# Reshaping a nanobody against staphylococcal SsaA2

The starting design was a 116-residue nanobody set against the peptidase C51 domain of the secretory antigen SsaA2 from Staphylococcus aureus. It lay across the target's strands and reached over to a neighboring helix.

Target sequence: MAPSSNGRSISSGYTSGRNLYTSGQCTYYVFDRVGGKIGSTWGNASNWANAAARAGYTVNNTPKAGAIMQTTQGAYGHVAYVESVNSNGSVRVSEMNYGYGPGVVTSRTISASQAAGYNFIH

Starting design: QLQLVESGGGLVQAGGSLRLSCTASGSLAIAGWFRQGPGKEREFVAYISWSDGYTYYADSVKGRFTISRDNAKNTLYLQMNSLKSEDTAVYYCAAQPAEEDSKIVWGKGTRVTVSS

Co-folded model of the target and the binder:
Amino acid sequence: MAPSSNGRSISSGYTSGRNLYTSGQCTYYVFDRVGGKIGSTWGNASNWANAAARAGYTVNNTPKAGAIMQTTQGAYGHVAYVESVNSNGSVRVSEMNYGYGPGVVTSRTISASQAAGYNFIH
Amino acid sequence: QLQLVESGGGLVQAGGSLRLSCTASGSLAIAGWFRQGPGKEREFVAYISWSDGYTYYADSVKGRFTISRDNAKNTLYLQMNSLKSEDTAVYYCAAQPAEEDSKIVWGKGTRVTVSS
């Protein structure tokens, strides 16, 4: 197969088509928020870092606006969209179904030390 | 403290249109509309990201409602077209501040009644 050069990127990627994630869930929101420029069959949020890496996306522990924050914590993991990164390293994210129920989008600020423990898909 | 003031509610015939406004007293990260119909729990309607204008809608209102913002007036709008009796509710503006923790701040609500 052609080496993708790992050139896939949320900011310049191609759309994957329909949003196949479950409506109201964090994965559905993030797929939509990034314009569908990620895989539509990456499964539960806990699998997204591994699936993204296999698909040629960069996955690391460095937050950046437009990236996906991902954790395997909890039964199914969680994903959120990085809205901004502050000069002190804290990260503002937006997400669906984080404590407010399915379909509800909220934002929170993640400290720099907490952010270091999460995966970021670029 | 962030304050949100809704306006624009009223009585409207089914099939009609109405525009709600919500003026905020401070900087916003995200903003949206929720509604609570008679005997129902509060439900999500629409959301907008203040920074880039990304919008997201509940399935029940897609194609009929449009959320928008006016940064100069620090005002959120909800244009509601093709109104149905099931859209009858108190509509609440909700937002999260750009520079504070993640708490949602709620307005006091504006009533929309859609008559058949």
């Amino acid at each position: 197969m052609a080496p993708s050069s790992n050139g896939r990127s949320i900011s310049s990627g191609y759309t994957s088509g329909r949003n196949l994630y479950t409506s109201g869930q964090c994965t559905y929101y993030v797929f939509d928020r990034v314009g569908g420029k990620i895989g539509s069959t990456w499964g539960n949020a806990s699998n997204w870092a591994n699936a993204a890496a296999r698909a040629g996306y960069t996955v690391n522990n460095t937050p950046k606006a437009g990236a996906i924050m991902q954790t395997t914590q909890g039964a199914y993991g969680h994903v959120a969209y990085v809205e901004s990164v502050n000069s002190n390293g804290s990260v503002r994210v937006s997400e669906m179904n984080y404590g407010y129920g399915p379909g509800v989008v909220t934002s929170r600020t993640i400290s720099a030390s907490q952010a270091a423990g999460y995966n970021f898909i670029h | 403290q962030l304050q949100l003031v809704e306006s624009g509610g009223g009585l409207v015939q089914a099939g009609g249109s109405l525009r709600l406004s919500c003026t905020a007293s401070g900087s916003l990260a995200i903003a949206g509309w929720f509604r609570q119909g008679p005997g129902k729990e509060r439900e999500f309607v629409a959301y907008i990201s203040w920074s880039d204008g990304y919008t997201y809608y509940a399935d029940s209102v897609k194609g009929r409602f449009t959320i928008s913002r006016d940064n100069a007036k620090n005002t959120l709008y909800l244009q509601m077209n093709s109104l149905k009796s099931e859209d009858t509710a108190v509509y609440y503006c909700a937002a999260q501040p750009a520079e504070e923790d993640s708490k949602i701040v709620w307005g006091k609500g504006t009533r929309v009644t859609v008559s058949s």

All structures here were modeled, so every effect on binding is a prediction rather than a measurement. Residues are numbered sequentially along each chain, not by an antibody scheme.

The nanobody's I30, F34, Y47 and Q96 covered the target stretch from V104 to S107. At the helix, binder D52 formed a salt bridge with target R33, and binder Y54 hydrogen-bonded to target D32. Each new design was made from the best one so far, called the template.

## 1. Y54->F

With Y54->F, the design ranked about the same as the start. Phenylalanine keeps tyrosine's ring but lacks its hydroxyl, and it stayed against target R33 while losing the hydrogen bond and packing with target D32. Binder Y56 picked up a hydrogen bond to that aspartate, which may have offset the loss. The starting design remained the template.

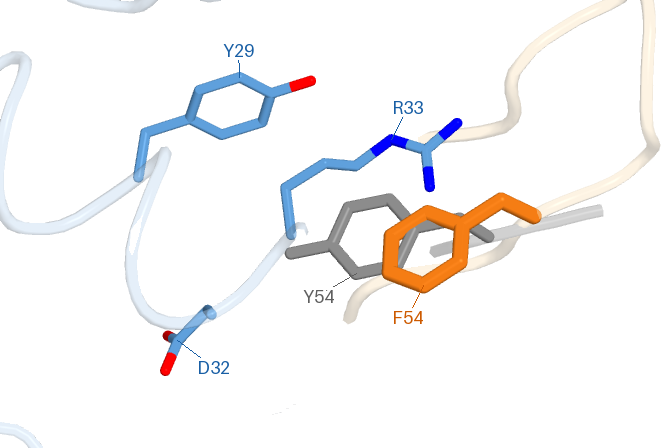
Y54->F beside target Y29, D32 and R33, with the old side chain in gray, the new one in orange and target residues in blue. In every panel, a dashed line is a polar contact in that particular model; the text counts only contacts that most of the models share.

## 2. I30->F + Y54->F

The pair I30->F + Y54->F was predicted to strengthen binding, and it became the template. Binder F30 covered target V105, T106 and S107, just as isoleucine had, while F54 rested on target D32 and R33 without a hydrogen bond. Binder Y47 switched its hydrogen bond from target Y29 to E83, and binder S49 gained one to target R33.

Since Y54->F alone had been neutral, the gain pointed to I30->F. Its partners were unchanged, so the benefit may have come from how the surrounding interface settled.

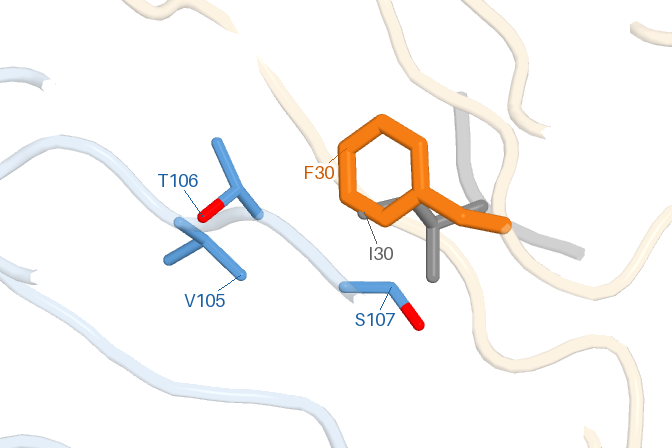
I30->F against target V105, T106 and S107.

## 3. A31->G

A31->G was expected to give a weaker binder and was dropped. Neither alanine nor glycine made lasting contact with the target, but the adjacent binder F30 came away from target V105 and T106, and binder S51 lost its hydrogen bond to target E83. Glycine makes a backbone more flexible, so alanine may have been helping to hold this loop in shape.

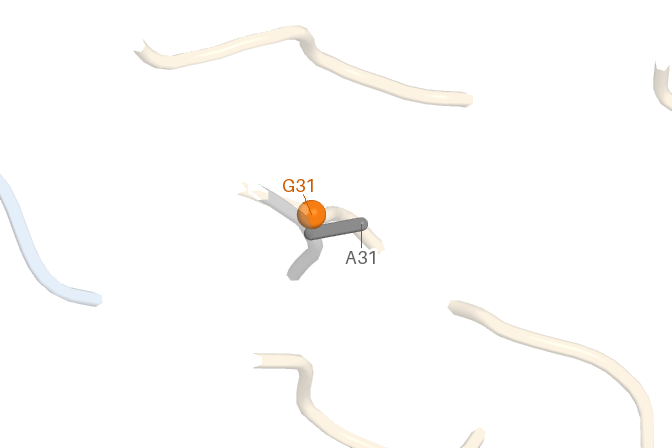
A31->G, with no target residue near enough to draw.

## 4. F30->S

F30->S left the ranking essentially unchanged, so the template kept F30. The ring's packing across target V105, T106 and S107 gave way to a hydrogen bond from the serine to S107. A small polar side chain could apparently stand in for a large nonpolar one here, perhaps because this patch offers a hydroxyl partner as well as a surface to cover.

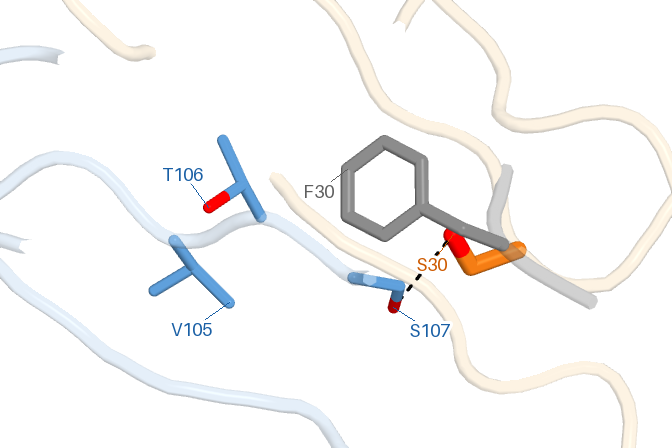
F30->S next to target V105, T106 and S107.

## 5. F54->E

The design carrying F54->E ranked slightly worse and was set aside. The ring had lain against target D32 and R33, whereas glutamate found no steady partner. The nanobody also shifted, taking its F30 off target T106 and S107. Glutamate might have paired with the target's R33, but repulsion from the adjacent D32 and the loss of a flat packing surface plausibly counted for more.

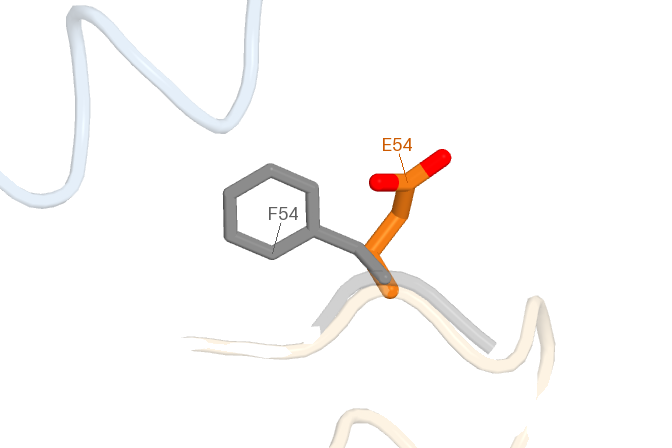
F54->E with the old binder overlaid on the new pose and no target residue close enough to show.

## 6. E99->T

E99->T was predicted to be harmless but no improvement, and it was not kept. The glutamate had only grazed target R92 and T109, and threonine made no consistent contact, so there was probably little to lose. Elsewhere, binder Y47 gained a hydrogen bond to target Y29 while binder Y56 lost one to target D32.

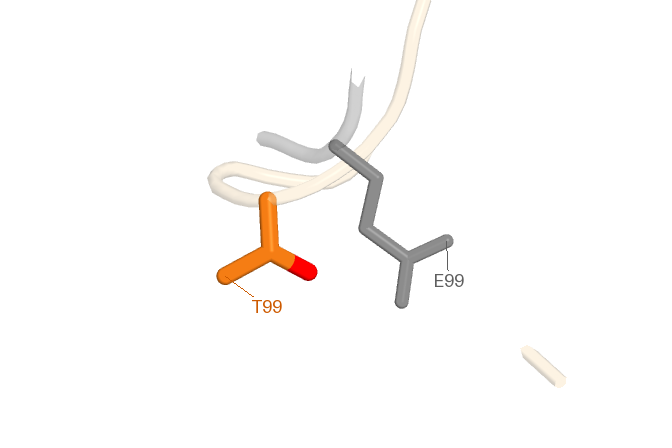
E99->T with the old binder laid over the new pose and no target residue within drawing range.

## 7. F54->Y

F54->Y was predicted to be helpful. The restored tyrosine kept the ring against target D32 and R33, added packing with target Y29 and hydrogen-bonded to D32, while binder Y56 gave up its own bond to that aspartate.

A hydroxyl is a good donor for a carboxylate, which likely explains the gain. Removing it had cost nothing in design 1, however, so its value seemed to depend on the rest of the interface. This design became the template, differing from the start only by I30->F.

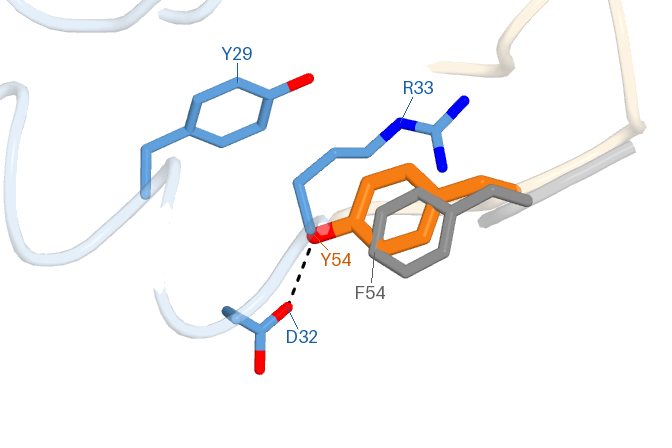
F54->Y among target Y29, D32 and R33.

## 8. F30->V

After F30->V, predicted binding stayed about level, and the template was unchanged. Valine touched target E83 in place of the V105 to S107 stretch that the ring had covered. Binder Q96 lost its hydrogen bond to the backbone of target S107 but gained one to target R92, and these trades may have roughly canceled.

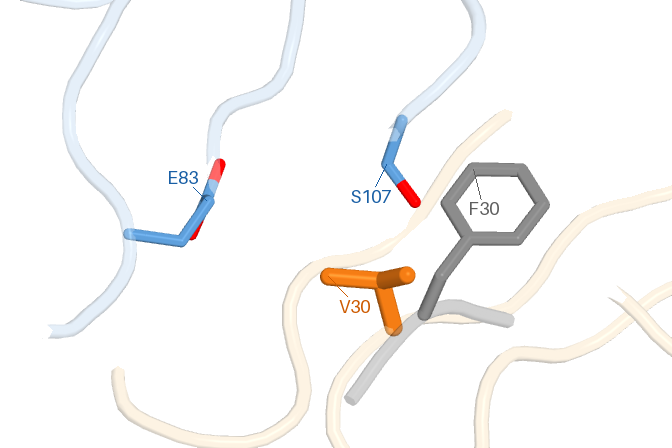
F30->V near target E83 and S107, with the old binder superimposed on the new pose.

## 9. I104->R

I104->R ranked neither better nor worse and was not carried forward. Both side chains leaned on the target's Y100. Arginine has a nonpolar stem beneath its charged tip, which may have served the aromatic ring as well as isoleucine did. The new charge formed no salt bridge.

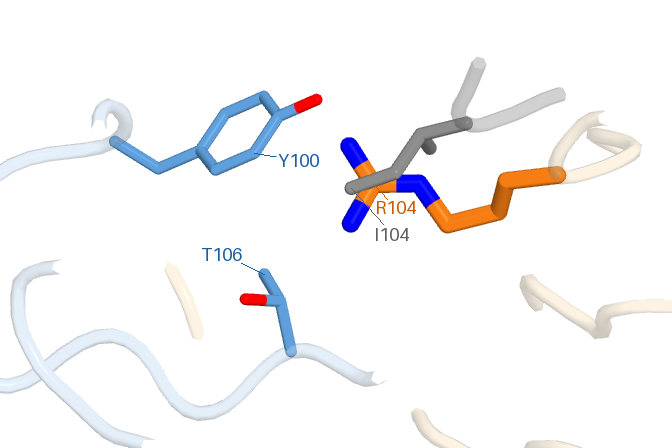
I104->R beside target Y100 and T106.

## 10. D52->I

D52->I was predicted to weaken binding greatly and was discarded. Aspartate had formed a salt bridge with target R33, despite sitting near the like charge of target E83. Isoleucine hardly reached either one, and the nanobody moved, pulling its F30 away from target V105 and T106.

The salt bridge appeared to anchor the pose. Any relief from repulsion was apparently far outweighed by losing it and placing a nonpolar group between charged residues.

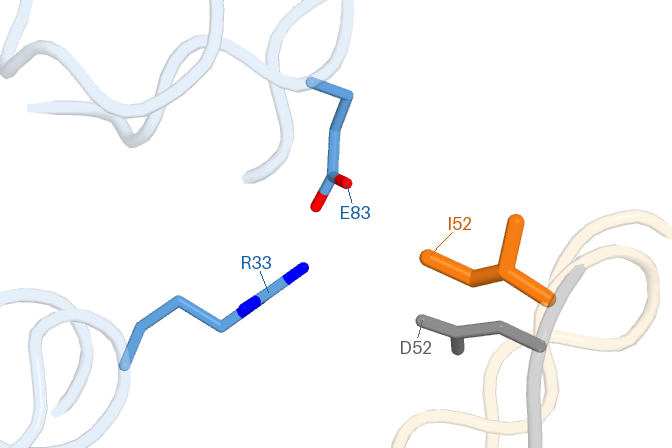
D52->I near target R33 and E83, with the old binder overlaid on the new pose.

## 11. E100->N

E100->N made no appreciable difference to the ranking, and the template stayed as it was. Binder E100 had rested against target T109 and S111, while the shorter asparagine only brushed T109. Binder Q96 gained packing on target T106 and S107. Either that made up the difference, or the glutamate's contacts had contributed little.

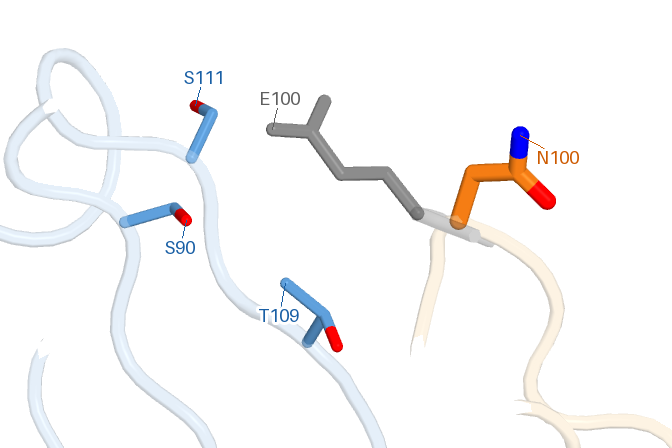
E100->N alongside target S90, T109 and S111.

## 12. F30->T

The F30->T design was expected to be a stronger binder and became the template. In place of the ring's broad cover of target V105 to S107, threonine packed against S107 and hydrogen-bonded to both S107 and R92. The backbone of binder P97 also gained a hydrogen bond to target R92.

Threonine combines a hydroxyl like serine's with a compact, branched shape like valine's. Each of those residues had only matched phenylalanine, which suggests that the site rewarded having both features together.

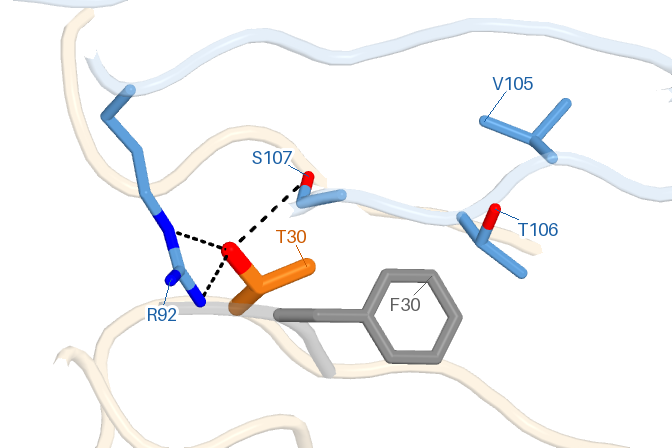
F30->T with target R92, V105, T106 and S107.

## 13. T30->L

T30->L ranked far worse, so T30 stayed. Leucine packed against target T106 and S107 but could not make threonine's hydrogen bonds. The pose shifted, with binder F44 leaving target V104 and V105 and binder Y47 losing its bond to target E83.

The missing hydroxyl was probably only part of the cause, since phenylalanine and valine also lack one and had been tolerated. Leucine's shape may have fitted poorly as well, though the contacts did not establish that.

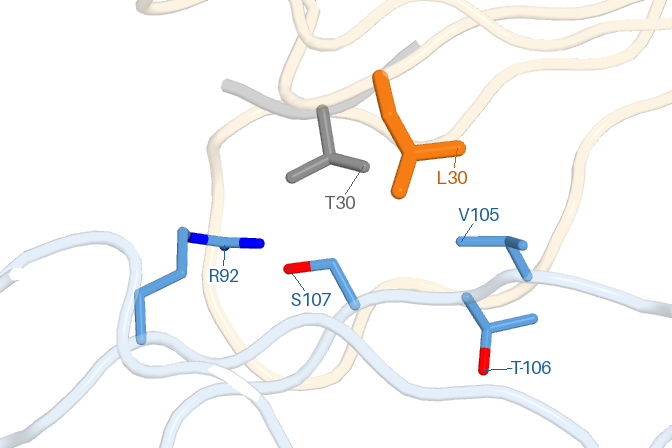
T30->L facing target R92, V105, T106 and S107.

## 14. S51->N

S51->N was predicted to leave binding about the same and was not adopted. Serine had hydrogen-bonded to target E83. Asparagine kept that interaction, packed against the same residue and bonded to its backbone, while binder W50 gained packing on target E83 and R92. The contacts alone did not explain why these additions brought no benefit.

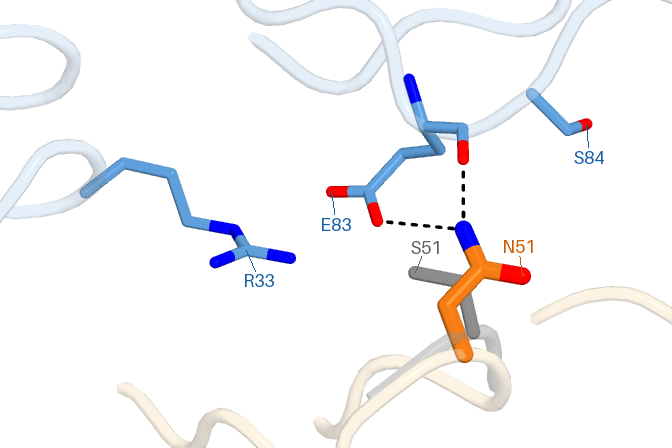
S51->N near target R33, E83 and S84.

## 15. S51->N + Y54->F

Together, S51->N + Y54->F were predicted to be harmful, and neither was kept. Binder N51 still hydrogen-bonded to target E83, while F54 lay on target D32 and R33 without tyrosine's bond to D32 or its packing on target Y29. The nanobody shifted, and its T30 lost its hydrogen bonds to target R92 and S107.

Because S51->N alone had been harmless, the result implicated Y54->F, at least alongside N51. The tyrosine hydroxyl may have helped maintain the pose that T30 needed.

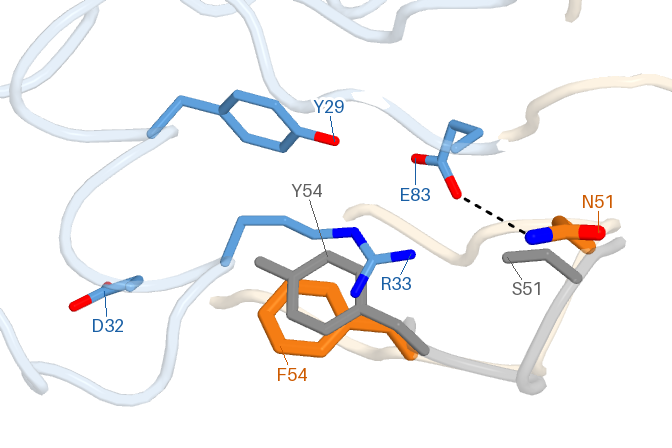
S51->N + Y54->F with target Y29, D32, R33 and E83.

## The final design and what this target wants

The best design overall was design 12: QLQLVESGGGLVQAGGSLRLSCTASGSLATAGWFRQGPGKEREFVAYISWSDGYTYYADSVKGRFTISRDNAKNTLYLQMNSLKSEDTAVYYCAAQPAEEDSKIVWGKGTRVTVSS

It ranked far better than the start, and its modeled interface was moderately confident. Because position 54 had returned to tyrosine, the only net substitution was I30->T.

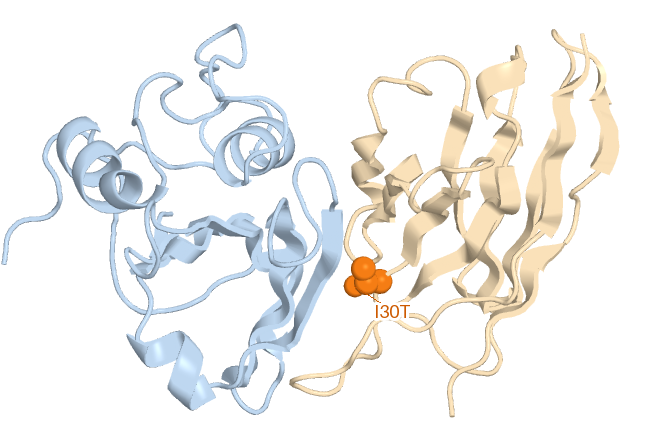
The final complex, with the target in pale blue, the binder in pale orange and the I30->T side chain as orange spheres.

The predictions favored a binder with polar anchors on both the strands and the helix. At binder position 30, that meant threonine, whose compact side chain offered a hydroxyl to target R92 and S107. At the helix, they favored aspartate at binder position 52 to pair with target R33, and tyrosine at 54 to pack on target Y29 and R33 and bond to D32.

Around these anchors, the binder's aromatic F34, F44, Y47 and Y56 covered the nonpolar patch at target V104 and V105, while its Y47, S49 and S51 donated hydrogen bonds to target E83. Of these positions only 51 was varied, and it accepted another donor. Binder positions 99, 100 and 104 each tolerated the substitution tried there, without gain.

The predictions argued most strongly against isoleucine at binder position 52 and leucine at 30. They also disfavored glycine at 31, phenylalanine at 54 once position 30 had changed and, more mildly, glutamate in place of that phenylalanine. Most of these setbacks came with a shifted pose, so the models appeared to favor keeping the anchors aligned over simply adding contacts.